The surface covered by the binder in the models lay on a LytTR family transcriptional regulator from Syntrophales, possibly a single domain of the protein. It took in parts of helices, strands and loops, including the end of the chain. The binder was a nanobody (VHH) of 113 residues. All structures and all effects of sequence changes were computed, and none was measured.

Target sequence: MPKKSIKELSQELEPNQFWQIHRSTIVNVSKIENVSRSLTGRGILKLKNRPDSLTVSRQYLYLFKQM

Starting binder: EVQLVESGGGVVQPGGSLRLSCVASRITSSLLAVAWYRQTPGNQRDWLATILLGGYSRYADSVKGRFTVSRDNAKNTVYLQMNSLRPEDTALYYCRDLTRNYWGQGTLVTVSS

This is the structural model for those sequences.
Amino acid sequence: MPKKSIKELSQELEPNQFWQIHRSTIVNVSKIENVSRSLTGRGILKLKNRPDSLTVSRQYLYLFKQM
Amino acid sequence: EVQLVESGGGVVQPGGSLRLSCVASRITSSLLAVAWYRQTPGNQRDWLATILLGGYSRYADSVKGRFTVSRDNAKNTVYLQMNSLRPEDTALYYCRDLTRNYWGQGTLVTVSS
Repeated sequence: MPKKSIKELSQELEPNQFWQIHRSTIVNVSKIENVSRSLTGRGILKLKNRPDSLTVSRQYLYLFKQM
Repeated sequence: EVQLVESGGGVVQPGGSLRLSCVASRITSSLLAVAWYRQTPGNQRDWLATILLGGYSRYADSVKGRFTVSRDNAKNTVYLQMNSLRPEDTALYYCRDLTRNYWGQGTLVTVSS
């Protein structure tokens, strides 16, 4: 079976909205409330209408570098 | 409420260029994700390009290599540079704030000889 990376999957889904933020995580940007930085410098995505947060790993911070 | 206003549309000959602007107002922070779409009569809005706060972008295959999206966060403005325009690029062009799901009113681009 052909293997698909998370990056390839995010581009095959609706590429306008689905972006990889971690080695194993794709986010729909329309669901993000805000983006902030942790004390360790990682990105934290707060989601709309949920208590949960997602981590943006360092290699994906370029997506949100003006945080 | 956020407001998005597109500008820069007009009439251009095939092969020409236009630069569209999308200016955001009534916001407290920079736009996290902005996309450009276009629409012809009787059709759905087609996605063209998305740019994130950090400047990274993606493009639909139909415009890759001809259109470039960019942003100036100090001015709360997103641009769409359209080069090598073709008659099939004639459409009403919209910007959209993807996180707040707001649309601009659109700016008309007409490509005709």

Residues were numbered sequentially along each chain, without an antibody numbering scheme. Each step changed the incumbent, meaning the best design so far, and was compared with it.

Step 1 was S57->P, in the binder's CDR2. The starting design could not be placed reliably on the target, so the serine had no contacts to describe. The S57->P variant's predicted affinity rose far above the incumbent's, and it became the new incumbent. The proline only grazed target W19, too little to explain the gain. Proline restricts the backbone, so it may have held CDR2 in a shape that suited this surface.

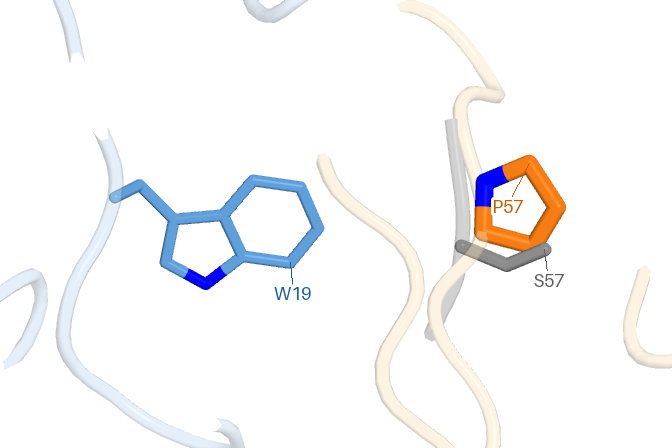
S57->P near target W19, with the old side chain in gray, the new one in orange and the target in blue. Only one of the repeated predictions is pictured each time, with dashes for its possible hydrogen bonds; the text follows the consensus of the predictions, so the two can differ.

Step 2 was A33->V in CDR1, where the alanine rested against target V29. Predicted binding went down sharply, and A33 stayed. The variant had no dependable placement on the target. Valine adds two methyl groups close to the backbone, and there was probably no room for them.

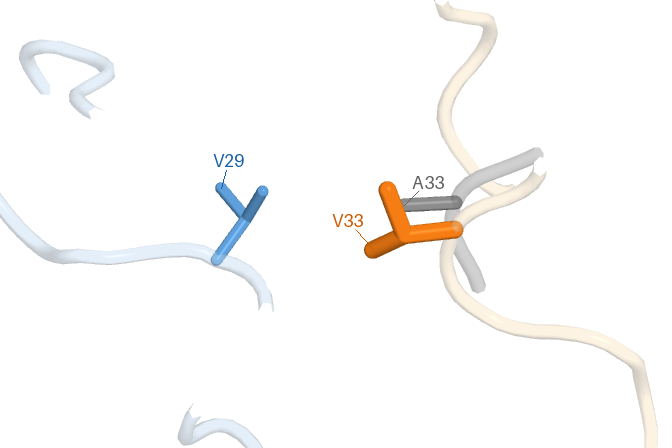
A33->V beside target V29.

Step 3 was L32->W + R100->Q. Binder L32, in CDR1, lay against target I32, V35 and F64, while R100, in CDR3, just brushed target K48. The pair was likely detrimental to binding relative to the incumbent, and was dropped. The tryptophan kept the leucine's partners and added target N34, and the glutamine still brushed K48. Elsewhere, binder L52 lost target F64 and binder L98 lost target V29. The bulky indole may have pushed these residues off the surface, although the two changes were not tested separately.

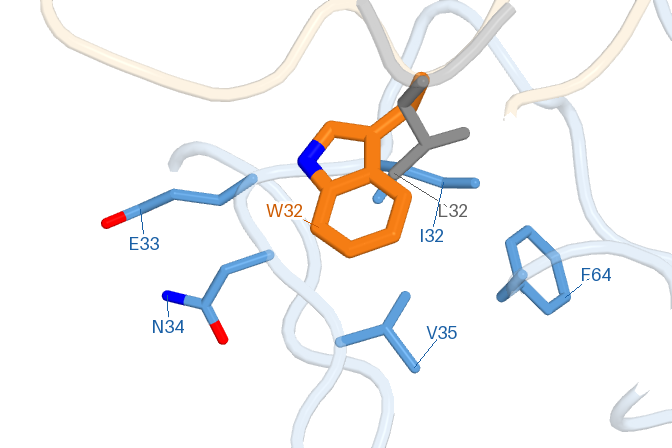
L32->W with target I32, E33, N34, V35 and F64.

Step 4 was L32->I, replacing the same leucine against target I32, V35 and F64. For this variant, predicted affinity rose, and the isoleucine was carried forward with P57. It kept those contacts and also reached target N34. Since tryptophan had reached N34 too, that contact was no guarantee of a gain. More plausibly, isoleucine's branching fitted the largely hydrophobic patch better without adding volume.

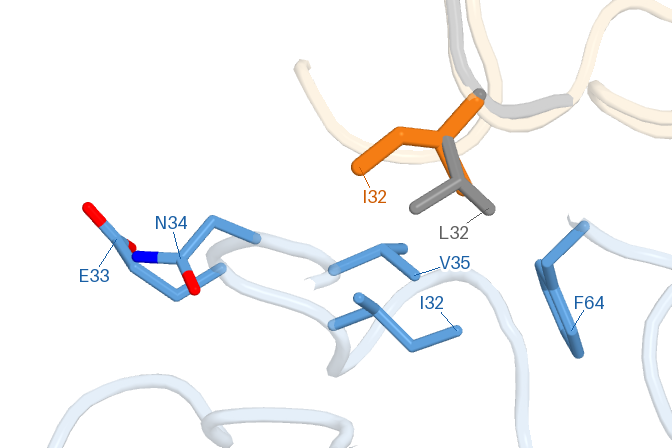
L32->I with target I32, E33, N34, V35 and F64.

Step 5 made two changes to the binder, R58->S + R96->I. R58, in CDR2, hydrogen-bonded to the backbone of target P15 and F18 and lay against P15 and W19. R96, in CDR3, made only glancing contact with target N16 and Q17. The computed outcome for binding was a steep decline, and both arginines stayed.

The serine still touched target W19 but made neither hydrogen bond, and the isoleucine had no consistent target contact. Binder T50 also lost its bond to the backbone of target N16. Serine was probably too short to reach the carbonyl groups available to arginine, though the change at 96 could have contributed.

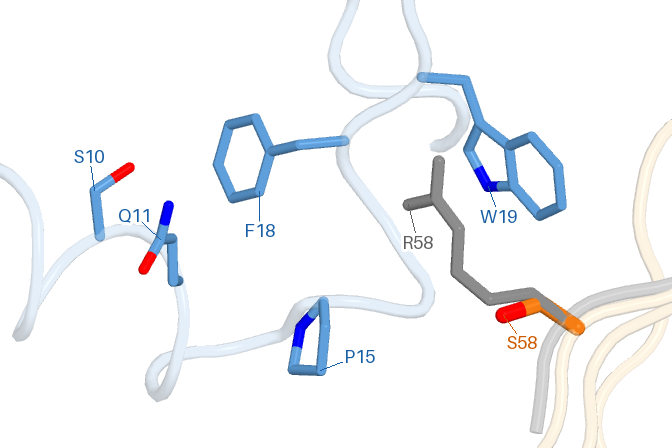
R58->S with target S10, Q11, P15, F18 and W19.

Step 6 was A33->H + L52->K. Binder A33 touched target V29, and L52, in CDR2, sat among target W19, L63 and F64. The variant's predicted affinity sank far below the incumbent's, and it was discarded. No reliable complex emerged. Either change could have been responsible, since histidine was large for the alanine's site and lysine brought a charge into hydrophobic surroundings.

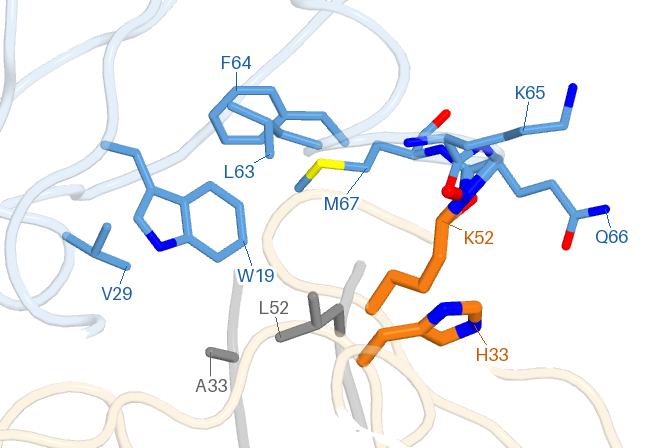
A33->H + L52->K with target residues including W19, V29, L63 and F64.

Step 7 was R58->K, at the arginine that bonded to the backbone of target P15 and F18 and leaned on P15 and W19. Modelled binding went down, and R58 was retained. Lysine preserved the hydrogen bonds and the W19 contact, but no longer packed against P15. A positive charge thus seemed to be only part of the requirement. Arginine's flat guanidinium group may have covered this surface better than lysine's small amino group.

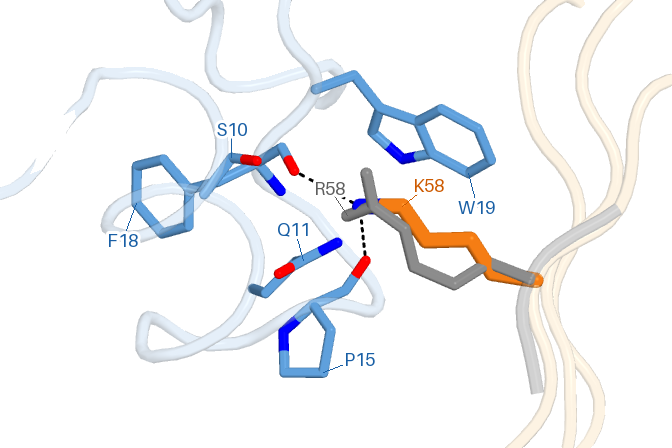
R58->K with target S10, Q11, P15, F18 and W19.

Step 8 was T50->M + Y56->T, both in CDR2. T50 hydrogen-bonded to the backbone of target N16 and touched W19, while Y56 lay across target W19, Y62 and L63. The pair was predicted to be beneficial for binding, and both changes entered the incumbent.

Methionine gave up the hydrogen bond and packed against target N16 and W19, and the smaller T56 kept the tyrosine's partners. Binder R58 gained a bond to the N16 backbone. Meanwhile binder Y37 lost its bond to N16, binder W47 left target P15, and binder L52 left target F64. The interface seemed to have resettled around W19, perhaps helped by methionine's flexible nonpolar chain, but neither change could be credited alone.

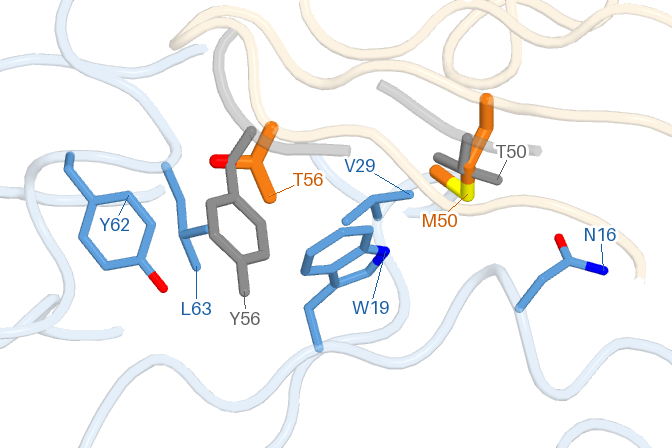
T50->M + Y56->T with target N16, W19, V29, Y62 and L63.

Step 9 was L52->W. In the incumbent, this leucine now nestled against target W19, V29 and L63. For the L52->W variant, predicted affinity fell a long way, and the leucine stayed. The binder no longer took up a trustworthy position. Tryptophan was probably too large for the space, despite its hydrophobic character.

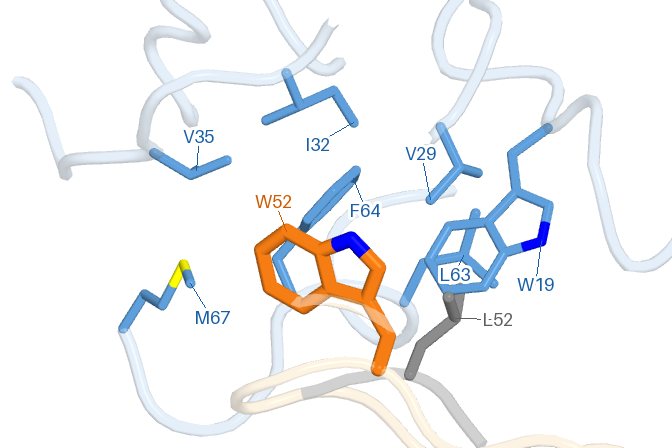
L52->W with target residues including W19, V29, L63 and F64.

Step 10 changed the same leucine, L52->G, at its contact with target W19, V29 and L63. The predicted outcome for binding was a large decline, and the incumbent stood. Again the complex was uncertain. Glycine presumably left the hydrophobic site empty and may have loosened the loop. Together with step 9, this suggested a narrow tolerance for size at position 52.

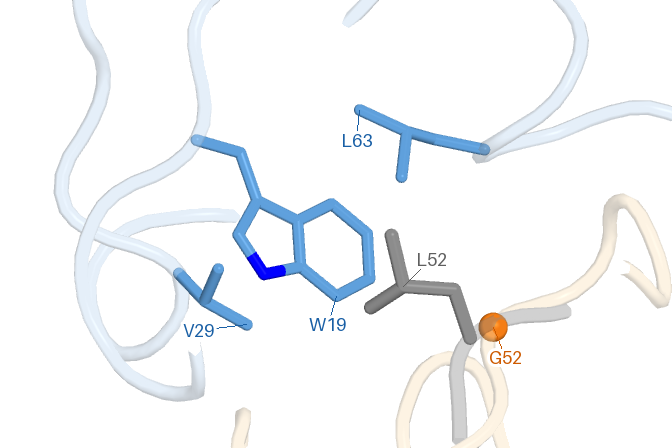
L52->G with target W19, V29 and L63.

Step 11 was I32->A, at the binder isoleucine that covered target I32, N34, V35 and F64. The variant's modelled affinity sank far below the incumbent's, so the isoleucine was kept. No convincing binding position remained. A lone methyl group probably could not span the patch that both leucine and isoleucine had reached.

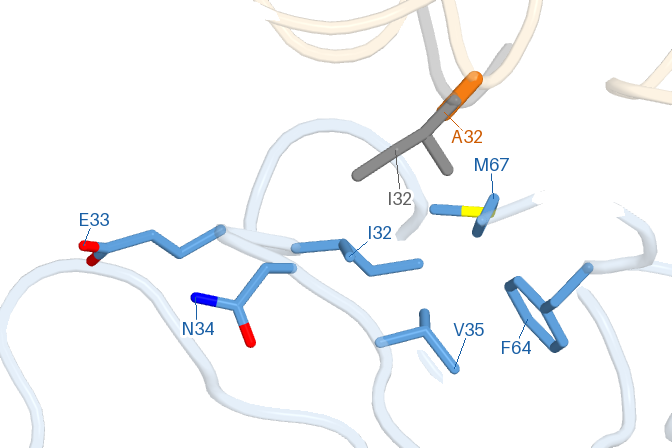
I32->A with target I32, E33, N34, V35, F64 and M67.

Step 12 was L98->N in CDR3, where the leucine leaned on target Q17. Predicted binding went down, and the change was dropped. The asparagine hydrogen-bonded to the backbone of target N16, while binder R58 lost its own bond there and gained one to target S10. Binder Y37 regained its bond to N16, and binder W47 its contact with target P15. The new polar contacts apparently did not repay the lost packing, perhaps because polar groups must shed water before they can pair.

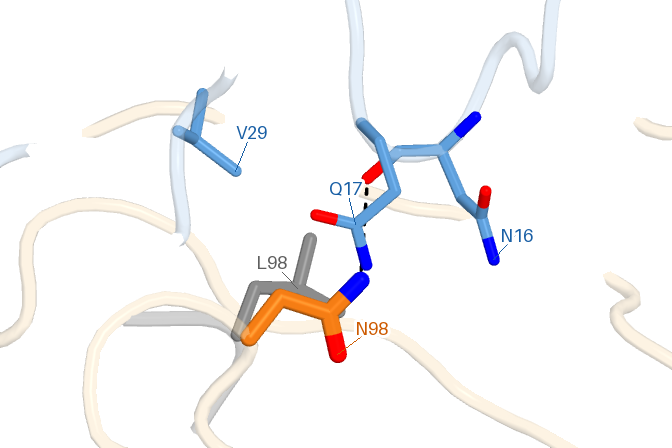
L98->N with target N16, Q17 and V29.

Step 13 was I32->L + M50->T, restoring two starting residues. Binder I32 touched target I32, N34, V35 and F64, and binder M50 touched target N16 and W19. The pair was predicted to be strongly detrimental to binding, and the incumbent was unchanged.

Leucine lost target N34, while threonine kept W19 and recovered its bond to the N16 backbone. Binder R58 shifted a backbone bond from target N16 to P15, and binder Y37 and W47 regained N16 and P15 respectively. The decline agreed with step 4 and hinted that methionine had mattered in step 8, although its share could not be separated from the isoleucine's.

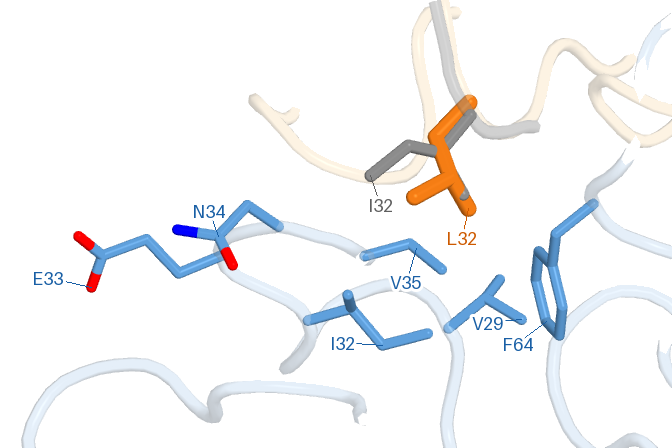
I32->L with target V29, I32, E33, N34, V35 and F64.

Step 14 was L52->F + T56->L. Both binder residues touched target W19 and L63, with L52 also meeting target V29 and T56 meeting target Y62. For this variant, computed affinity fell steeply, and neither change was kept. The binder could not be positioned with confidence. Position 56 had already accommodated a large tyrosine, whereas 52 had not tolerated tryptophan, so crowding by phenylalanine seemed the likelier cause, though it was not isolated.

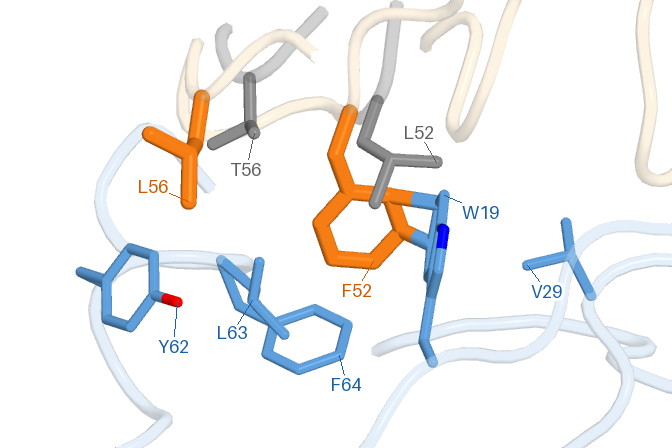
L52->F + T56->L with target W19, V29, Y62, L63 and F64.

Step 15 made the change L98->G, at the leucine resting on target Q17. The modelled outcome for binding was a large decline, and L98 remained. Glycine only skimmed target V29 and S30, and binder W47 regained target P15. Removing the side chain took away the packing against Q17 and may also have made CDR3 more mobile.

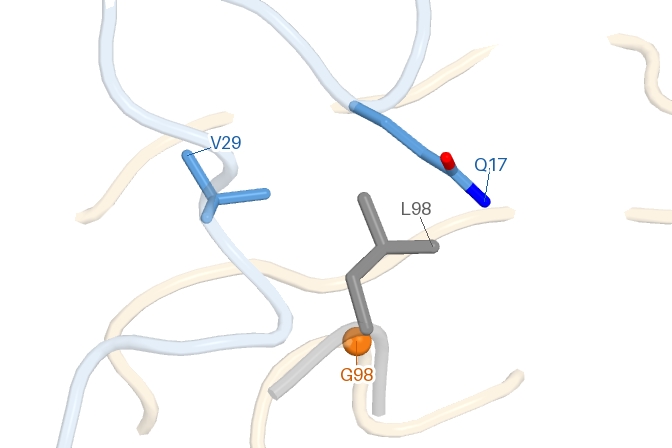
L98->G with target Q17 and V29.

Step 16 was G54->Y in CDR2, where the glycine's backbone hydrogen-bonded to the backbone of target L63. The variant's predicted affinity sank far below the incumbent's, and the glycine stayed. There was no reliable complex to inspect. Glycine permits close approach and backbone angles that other residues adopt poorly, so tyrosine may have collided with the target or distorted the loop.

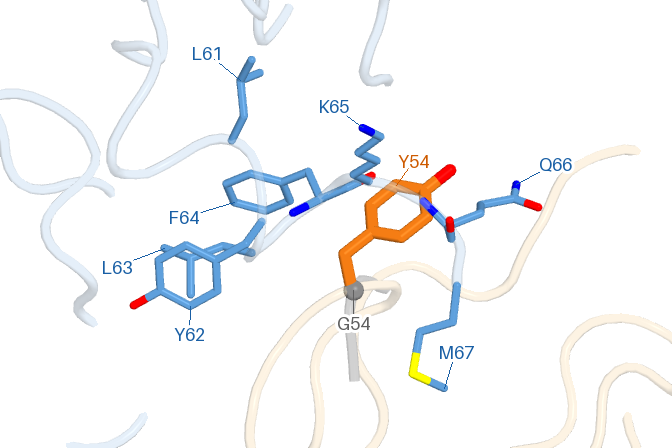
G54->Y, laid onto the earlier design's pose, with target L61 through M67.

Step 17 was P57->D + L98->M. Binder P57 lightly touched target W19, and binder L98 lay against target Q17. Predicted binding went down, and the pair was set aside. Aspartate still grazed W19, methionine still met Q17, and binder Y37 gained a hydrogen bond to target E14. These contacts did not explain the decline. Losing proline's backbone restraint would have fitted step 1, but methionine could also have played a part.

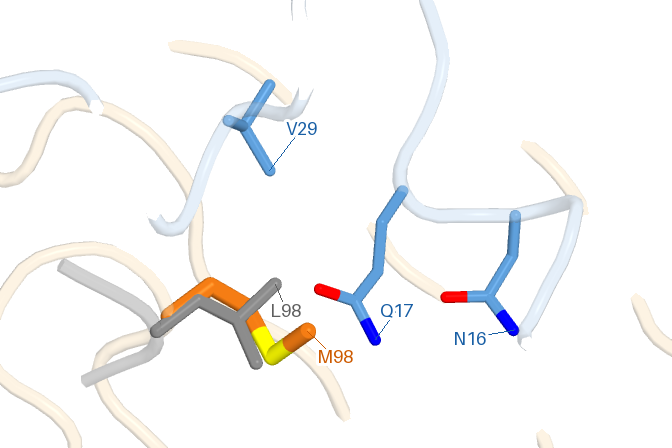
L98->M with target N16, Q17 and V29.

The best design overall was the one from step 8, carrying L32->I + T50->M + Y56->T + S57->P. It was predicted to bind far better than the start, and its interface was modelled with confidence.

Final binder: EVQLVESGGGVVQPGGSLRLSCVASRITSSLIAVAWYRQTPGNQRDWLAMILLGGTPRYADSVKGRFTVSRDNAKNTVYLQMNSLRPEDTALYYCRDLTRNYWGQGTLVTVSS

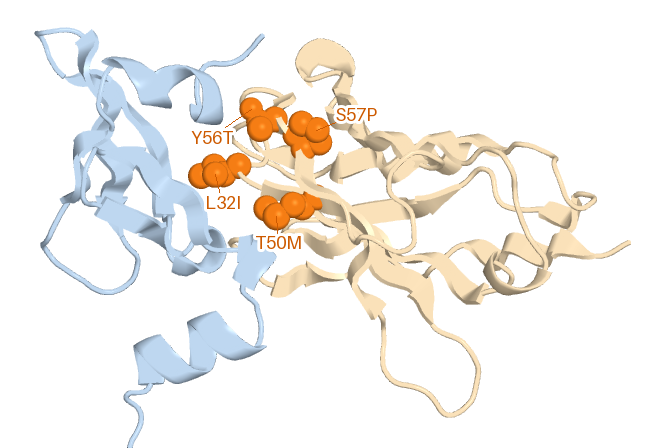
The whole final complex, with the target in pale blue, the binder in pale orange and the side chains that differ from the start as orange spheres.

Taken together, the predictions favored closely fitted nonpolar side chains over the target's hydrophobic surface of W19, V29, I32, V35, L63 and F64. On the binder, that meant isoleucine at 32, a small alanine at 33 and leucine at 52. Methionine at 50 and threonine at 56 were favored as a pair, both against target W19, and leucine at 98 against target Q17.

The predictions also favored a CDR2 able to bond to the target's backbone, with glycine at 54 meeting target L63 and arginine at 58 reaching target N16 and F18. Proline at 57 probably helped through loop shape. Other contacts in the final model went untested: binder S30 bonded to target Q66, binder L53 lay against target F64 and Q66, binder W47 touched target N16, and the backbone of binder T99 bonded to target K48.

The changes to avoid, on these predictions, were added bulk at binder positions 33, 52 or 54, stripping down the side chains at 32, 52 or 98, and replacing R58, even with lysine. Trading the packing at 98 for a hydrogen bond was also disfavored.